The target is a DUF427 domain-containing protein from Gammaproteobacteria, and the binder is a nanobody. The structures are models and the effects on binding are estimates drawn from them, with nothing tested by experiment.

Target sequence: MSHLCIRLINSDELLVSADAGQVQQIEGNYYIHPDCIDKDKFETSDRIYNCPVKGTSYWVDVKTKRGYLNDICWVYPDPLPDYRHIAGWYGFYPEQRKYEIEI

Starting nanobody: QVQLQESGGGLVQAGGSLRLSCAASGTLSNIYSMGWYRQAPGKEREFVAAIYSDGGTLYADSVKGRFTISRDNAKNTVYLQMNSLKPEDTAVYYCAVSKYTSSGKSLDTYWGQGTQVTVSS

This is the structural model for those sequences.
Amino acid sequence: MSHLCIRLINSDELLVSADAGQVQQIEGNYYIHPDCIDKDKFETSDRIYNCPVKGTSYWVDVKTKRGYLNDICWVYPDPLPDYRHIAGWYGFYPEQRKYEIEI
Amino acid sequence: QVQLQESGGGLVQAGGSLRLSCAASGTLSNIYSMGWYRQAPGKEREFVAAIYSDGGTLYADSVKGRFTISRDNAKNTVYLQMNSLKPEDTAVYYCAVSKYTSSGKSLDTYWGQGTQVTVSS
Repeated sequence: MSHLCIRLINSDELLVSADAGQVQQIEGNYYIHPDCIDKDKFETSDRIYNCPVKGTSYWVDVKTKRGYLNDICWVYPDPLPDYRHIAGWYGFYPEQRKYEIEI
Repeated sequence: QVQLQESGGGLVQAGGSLRLSCAASGTLSNIYSMGWYRQAPGKEREFVAAIYSDGGTLYADSVKGRFTISRDNAKNTVYLQMNSLKPEDTAVYYCAVSKYTSSGKSLDTYWGQGTQVTVSS
């Protein structure tokens, strides 16, 4: 792949644009480098998920032109050692009713 | 709030060695990792090596056994010793620092300007 886009469902609003070097696919999910994340739109919440193999992640919300969406992606700021390659990267499910991933 | 100055790039024959340095300055608290990426013409930027706050290291498969990352904490400087260099190592090498945000819930990445490494055959 050369480029990945994540677009709000049924919309022309682009949420994420990343080059192949800014994307990792781990266990089916897409992890996006933090440089591709607009921090004025994406807001890391206090809601957590404790993964037994990756550590603690935080759910991330996004402000869109059509409203505020909770839990659009997640981030591990300090994952367990085997997953340090995704530290600070934003994870997205490959299929989600709120967006489409275009490759 | 973090400034990175790279040095040590240049032209070297295949099989040779270079040592890259990256001096960090500015606000240096809460650093998660320091490391190196590279970008060859016509290719995307790729990971090379990182050293973490606990001293652990990570290397891309393409450089394992040939490159060694190290850190001098007193100088806030990270080094990349590159041995057994090959033409495919030719790239611009970028220093990168990952630092916790103020909330501690995510990381920000800071980049140097890059230093050219050219390996002739």

Residues are numbered sequentially along each chain, not by an antibody scheme. The nanobody makes most of its contacts through CDR3, which lies against target residues including His33, Lys39, Thr44, Asp46, Tyr58, Pro77 and Gly88. CDR1 meets target Asp78 and Ala87, while CDR2 meets target Arg84 and His85. In the framework, Glu44 touches target Ala20, and Trp111 hydrogen bonds to target Asp35. Each candidate makes a substitution in the parent, meaning the best design so far.

What happens on changing serine 106 to aspartate in CDR3?

Prediction: Computed binding goes down sharply. The serine only grazes target Val75, Pro77 and Tyr90, and the aspartate candidate has no reliable pose. A charge can be costly to bury without well-placed partners, but no contacts are available to confirm that explanation. The parent stays.

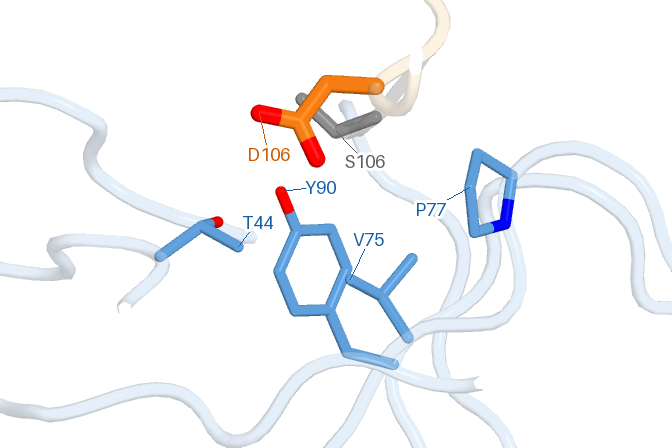
Serine 106 to aspartate, overlaid on the parent's pose near target Thr44, Val75, Pro77 and Tyr90, with the old side chain gray, the new one orange and target residues blue. Only one of the repeated predictions is pictured each time, with dashes for its possible hydrogen bonds; only those that persist from model to model count as bonds in the text.

How does the design respond to changing tyrosine 32 to methionine in CDR1?

Prediction: Computed binding holds about level. Tyrosine rests against target Asp78 and Ala87, whereas methionine keeps only Ala87. Elsewhere, binder Tyr100 loses touch with Asp78, and the backbone of binder Leu107 gains a hydrogen bond to target Lys39. These changes may offset each other, and the substitution is not kept.

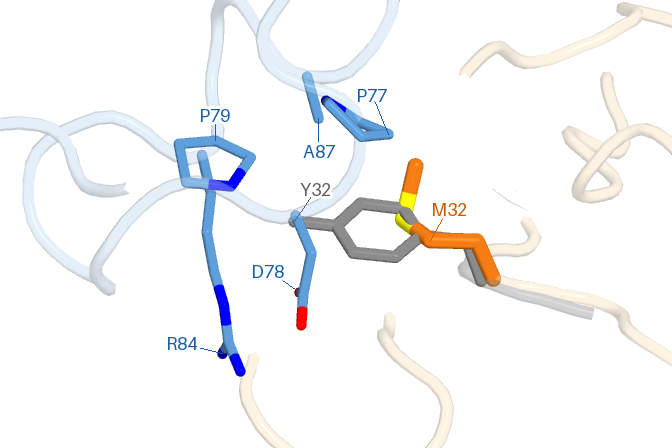
Tyrosine 32 to methionine, beside target Asp78, Arg84 and Ala87.

What follows from changing serine 106 to glycine in CDR3?

Prediction: There is a large drop in computed binding. Serine's light contacts with target Val75, Pro77 and Tyr90 give way to a model with no dependable placement. Glycine removes the side chain and frees the backbone, which may loosen the loop. Serine remains.

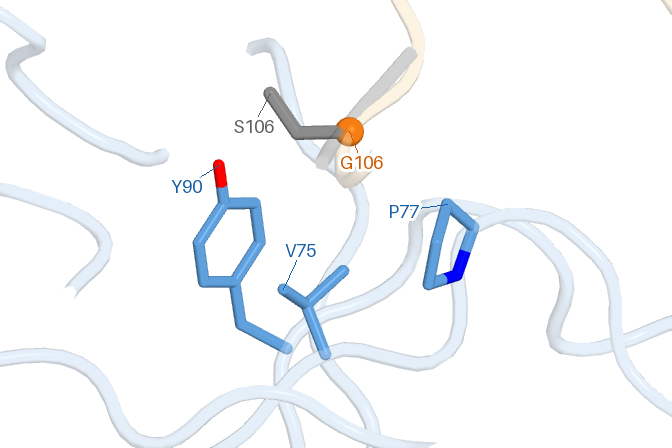
Serine 106 to glycine, overlaid on the parent's pose near target Val75, Pro77 and Tyr90.

What is the effect of changing glycine 104 to proline in CDR3?

Prediction: Computed binding goes down steeply. Glycine merely brushes target Pro77, yet with proline the nanobody finds no convincing pose. The loop may need backbone angles, or a close approach, that proline's ring forbids. The parent keeps its glycine.

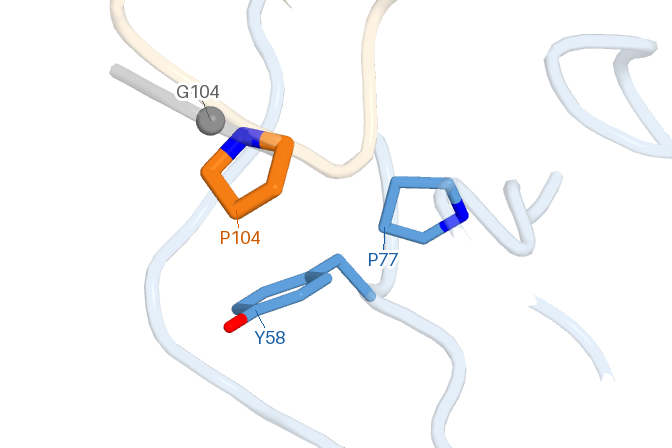
Glycine 104 to proline, overlaid on the parent's pose near target Tyr58 and Pro77.

How does a candidate fare on changing tyrosine 32 to valine in CDR1?

Prediction: Down goes computed binding, by a wide margin. Tyrosine's packing against target Asp78 and Ala87 has no clear counterpart, since the pose becomes uncertain. Methionine is tolerated here, so reach may matter more than an aromatic ring, with valine too short. Tyrosine stays.

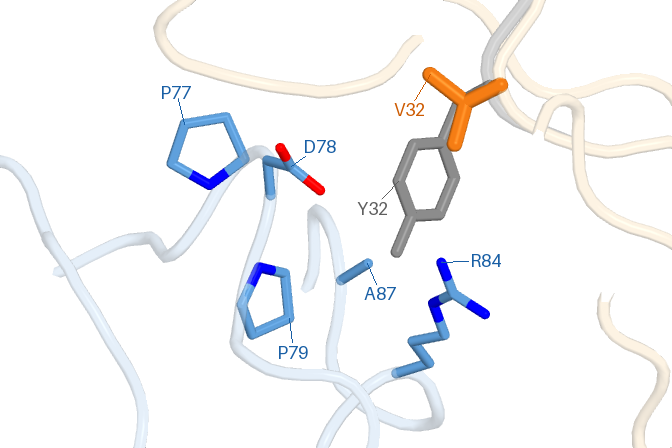
Tyrosine 32 to valine, overlaid on the parent's pose near target Asp78, Arg84 and Ala87.

What comes of changing lysine 105 to arginine in CDR3?

Prediction: Computed binding goes up. Lysine lies against target Thr44 and Tyr58 and forms a salt bridge with Asp46. Arginine packs along Thr44, Ser45, Asp46 and Tyr58, although the salt bridge is no longer seen. Its broad, flat guanidinium group probably covers this patch better while keeping a positive charge near the acid. This candidate becomes the parent.

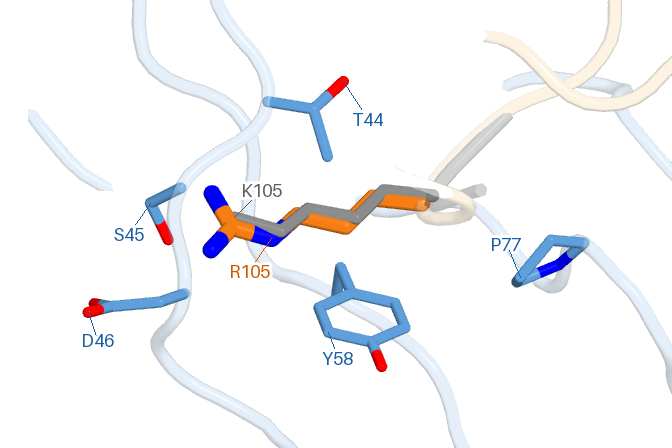
Lysine 105 to arginine, beside target Thr44, Ser45, Asp46 and Tyr58.

What happens on changing leucine 58 to valine in CDR2?

Prediction: Computed binding goes down a long way. Leucine sits against target His85, while valine makes no lasting contact with the target. Both are hydrophobic, so the likely problem is that valine, a carbon shorter, cannot reach the histidine ring. Leucine is retained.

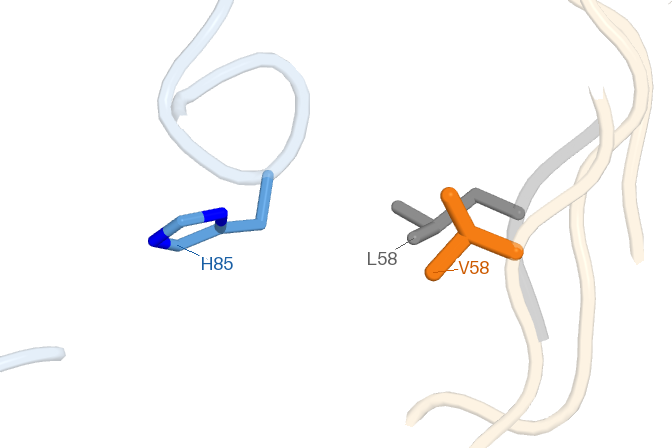
Leucine 58 to valine, beside target His85.

What about changing leucine 58 to glycine in CDR2?

Prediction: The loss in computed binding is large. The contact with target His85 disappears, and glycine holds on to nothing in its place. Together with valine, this suggests that the position needs enough side chain to span the gap. The parent is unchanged.

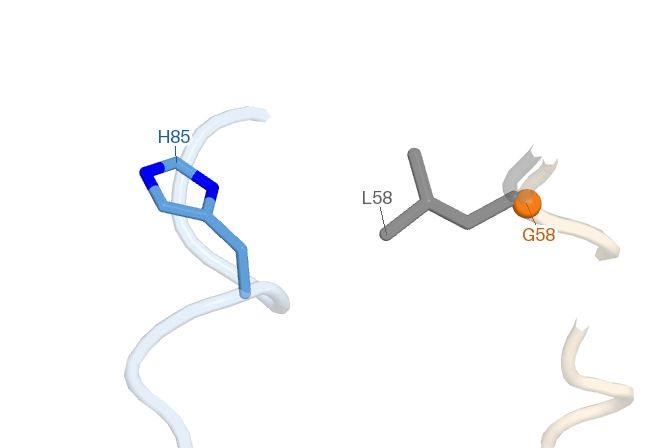
Leucine 58 to glycine, beside target His85.

What results from changing leucine 107 to proline in CDR3?

Prediction: Computed binding goes down heavily. Leucine lies on target Ala87 and Gly88. With proline the nanobody adopts a different pose, in which this residue touches target Tyr49, Trp59 and Trp74 and makes a backbone hydrogen bond to Asn29. Proline probably disrupts the original fit, and the new contacts do not compensate. It is set aside.

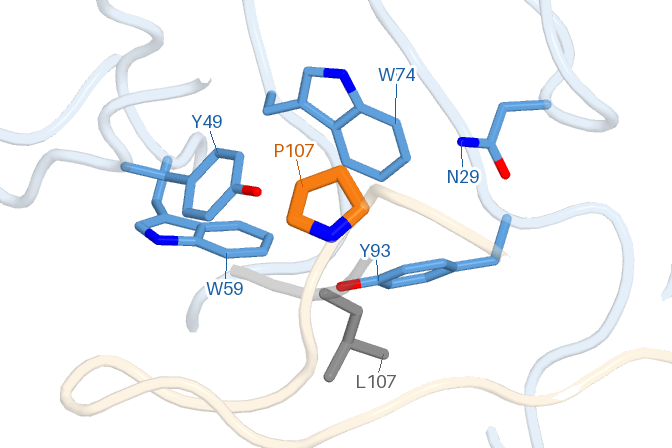
Leucine 107 to proline, with the parent overlaid on the candidate's pose near target Asn29, Tyr49, Trp59 and Trp74.

How does the design respond to changing arginine 105 to histidine in CDR3?

Prediction: Computed binding suffers a steep fall. Arginine stretches across target Thr44, Ser45, Asp46 and Tyr58, but histidine yields no trustworthy pose. It is shorter than either arginine or lysine and mostly uncharged at neutral pH, so length, charge or both may be missing. Arginine stays.

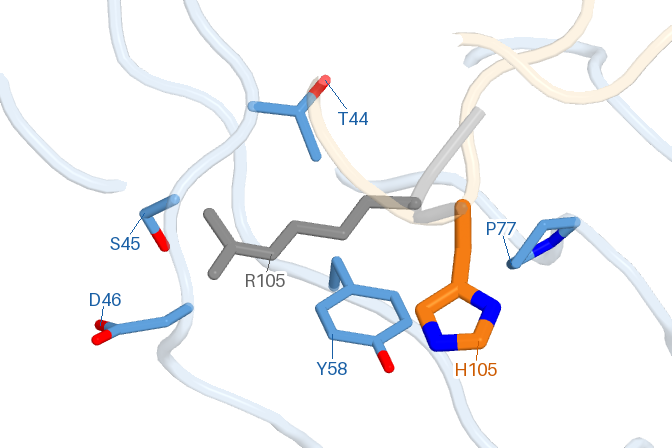
Arginine 105 to histidine, overlaid on the parent's pose near target Thr44, Ser45, Asp46 and Tyr58.

What is the effect of changing leucine 107 to phenylalanine in CDR3?

Prediction: Computed binding goes down greatly. Leucine fits against target Ala87 and Gly88, whereas the phenylalanine candidate cannot be placed with confidence. Such small target residues let a side chain come close to the backbone, where a rigid ring may not fit. Leucine remains.

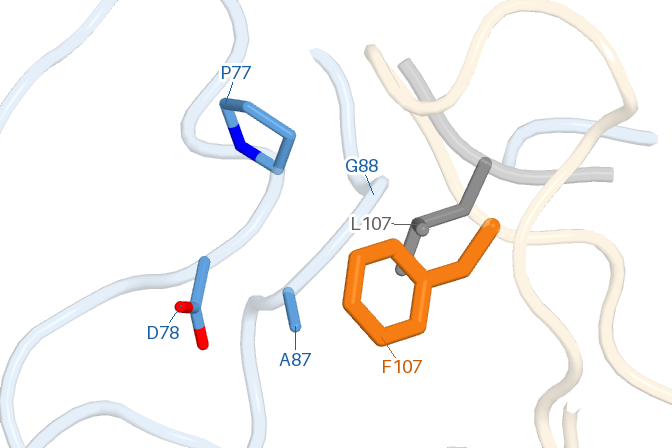
Leucine 107 to phenylalanine, beside target Pro77, Asp78, Ala87 and Gly88.

What follows from changing threonine 109 to phenylalanine in CDR3?

Prediction: This time computed binding goes up. Threonine touches only target His33, while phenylalanine also reaches Pro34 at the start of a helix. Histidine and proline rings are good partners for an aromatic face, which plausibly explains the gain. Binder Tyr32 also acquires a hydrogen bond to target Asp78. The new parent carries both Arg105 and Phe109.

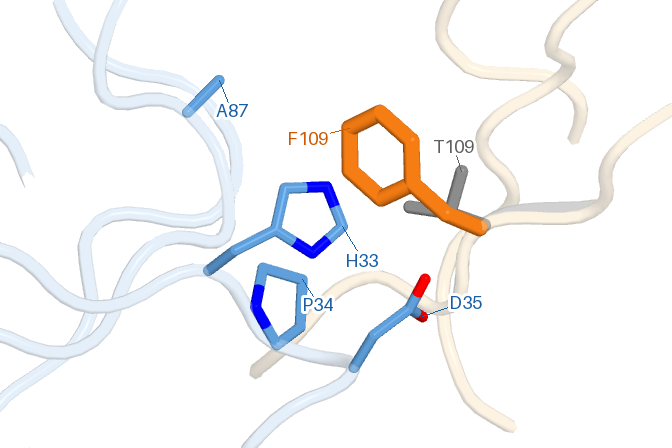
Threonine 109 to phenylalanine, beside target His33, Pro34 and Asp35.

What comes of changing leucine 107 to isoleucine in CDR3?

Prediction: Computed binding goes down. Packing shifts from target Ala87 and Gly88 to Pro77 and Gly88, and binder Tyr32 loses its hydrogen bond to target Asp78. A close approach of like charges, between binder Glu44 and target Asp19, also disappears without rescuing the candidate. The isomers differ in where they branch, so shape seems to count here. Leucine is kept.

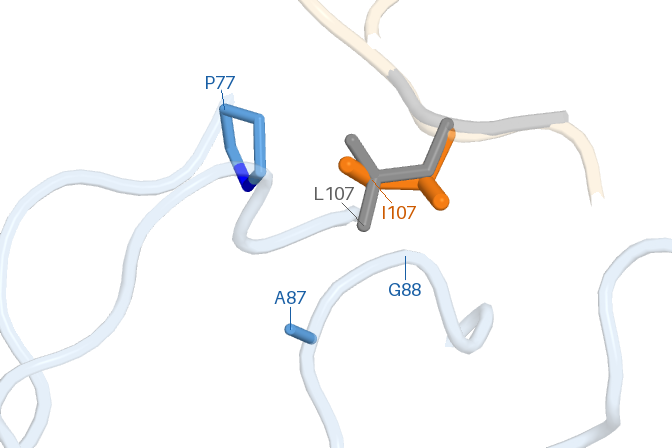
Leucine 107 to isoleucine, beside target Pro77, Ala87 and Gly88.

What happens on changing serine 106 to aspartate in CDR3 of the present parent?

Prediction: Computed binding goes up. Serine here rests on target Val75. Aspartate instead packs against target Thr44 and hydrogen bonds to Thr44 and Tyr90, whose hydroxyl groups suit a carboxylate. The backbone of binder Leu107 also gains a hydrogen bond to target Lys39.

The same substitution is heavily penalized in the starting design. Arg105 and Phe109 may position the loop so that aspartate meets its partners, but no candidate separates their roles. Asp106 joins them in the parent.

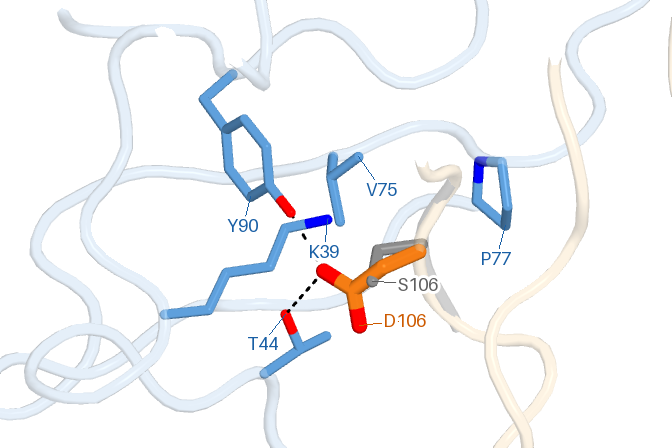
Serine 106 to aspartate, beside target Lys39, Thr44, Val75 and Tyr90.

How does a candidate fare on changing aspartate 54 to lysine in CDR2?

Prediction: A large decline in computed binding follows. Aspartate forms a salt bridge with target Arg84, and with lysine no reliable pose emerges. Reversing the charge presumably turns attraction into repulsion. Aspartate stays.

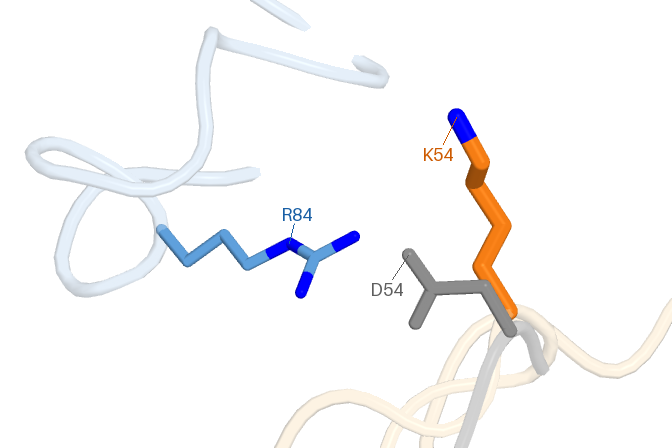
Aspartate 54 to lysine, overlaid on the parent's pose near target Arg84.

What results from changing aspartate 106 to isoleucine in CDR3?

Prediction: Computed binding goes down markedly, and the pose is no longer dependable. Isoleucine's side chain cannot make aspartate's hydrogen bonds to target Thr44 and Tyr90, and its branched bulk may crowd the site. Since glycine also fares poorly, a small polar side chain seems preferred. The parent keeps Asp106.

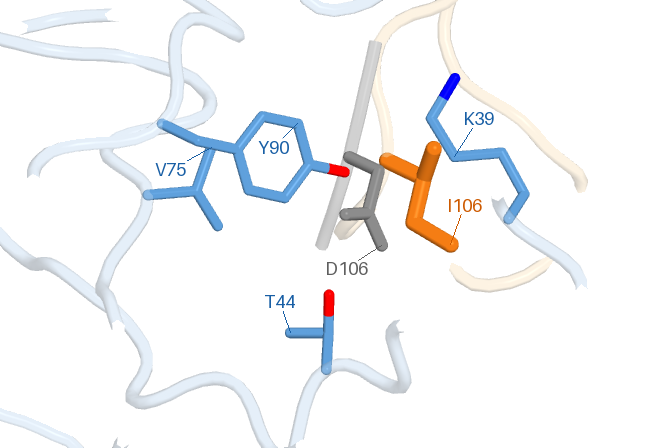
Aspartate 106 to isoleucine, beside target Lys39, Thr44, Val75 and Tyr90.

What is the effect of changing tyrosine 100 to tryptophan in CDR3?

Prediction: Computed binding goes down. Tyrosine lies against target Pro77. Tryptophan keeps that contact, hydrogen bonds to the Pro77 backbone and reaches target Asp78. However, binder Tyr32 loses its hydrogen bond to Asp78, and the packing of binder Asp106 moves from target Thr44 to Val75. The larger ring may gain its contacts by disturbing its neighbors. Tyrosine is retained.

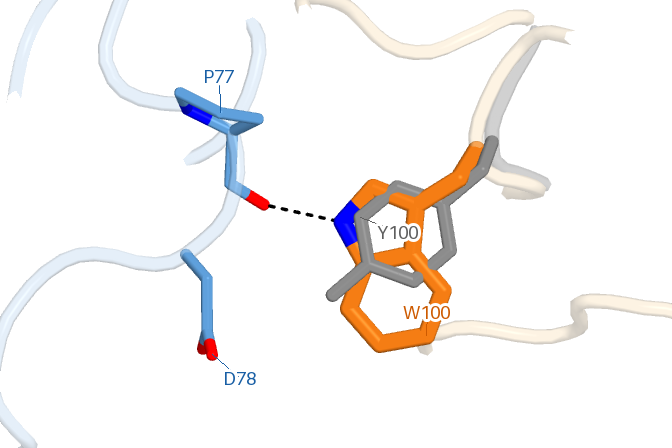
Tyrosine 100 to tryptophan, beside target Pro77 and Asp78.

The best design overall combines lysine 105 to arginine, serine 106 to aspartate and threonine 109 to phenylalanine. Its computed binding is far above that of the starting nanobody, and its interface is modeled with confidence.

Final nanobody: QVQLQESGGGLVQAGGSLRLSCAASGTLSNIYSMGWYRQAPGKEREFVAAIYSDGGTLYADSVKGRFTISRDNAKNTVYLQMNSLKPEDTAVYYCAVSKYTSSGRDLDFYWGQGTQVTVSS

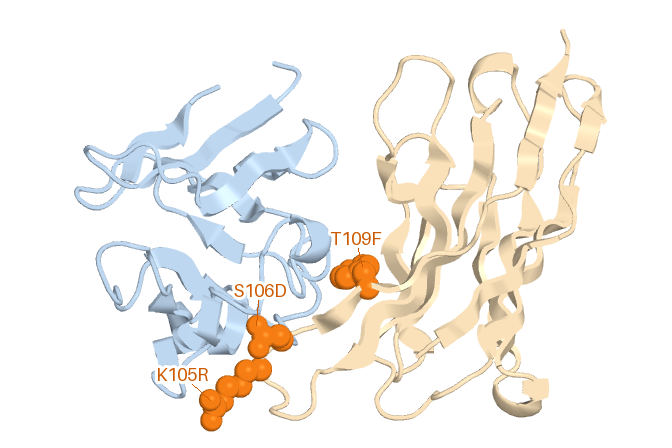
The whole final complex, with the target pale blue, the binder pale orange and the side chains that differ from the start as orange spheres.

The predictions favor an interface carried mainly by CDR3. Binder position 105 prefers a long, positive side chain, with arginine best of those tried along target Thr44 to Asp46 and Tyr58. Position 106 prefers a small polar residue, and aspartate pairs with target Thr44 and Tyr90 when Arg105 and Phe109 are present. Leucine at 107 suits target Ala87 and Gly88, phenylalanine at 109 suits His33 and Pro34, and tyrosine at 100 suits Pro77.

Outside CDR3, the models favor a long side chain at binder position 32 near target Asp78 and Ala87, an acid at 54 facing Arg84, and leucine's reach at 58 toward His85. The salt bridge from binder Asp108 to target Lys39 and the hydrogen bond from binder Trp111 to target Asp35 appear in both the starting and final designs, though no substitution tests them.

The predictions argue against proline at binder positions 104 and 107, shorter side chains at 32, 58 and 105, a positive charge at 54, glycine or isoleucine at 106, and extra bulk at 100 and 107. Even isoleucine at 107 lowers computed binding, suggesting that this surface selects for shape as well as hydrophobicity.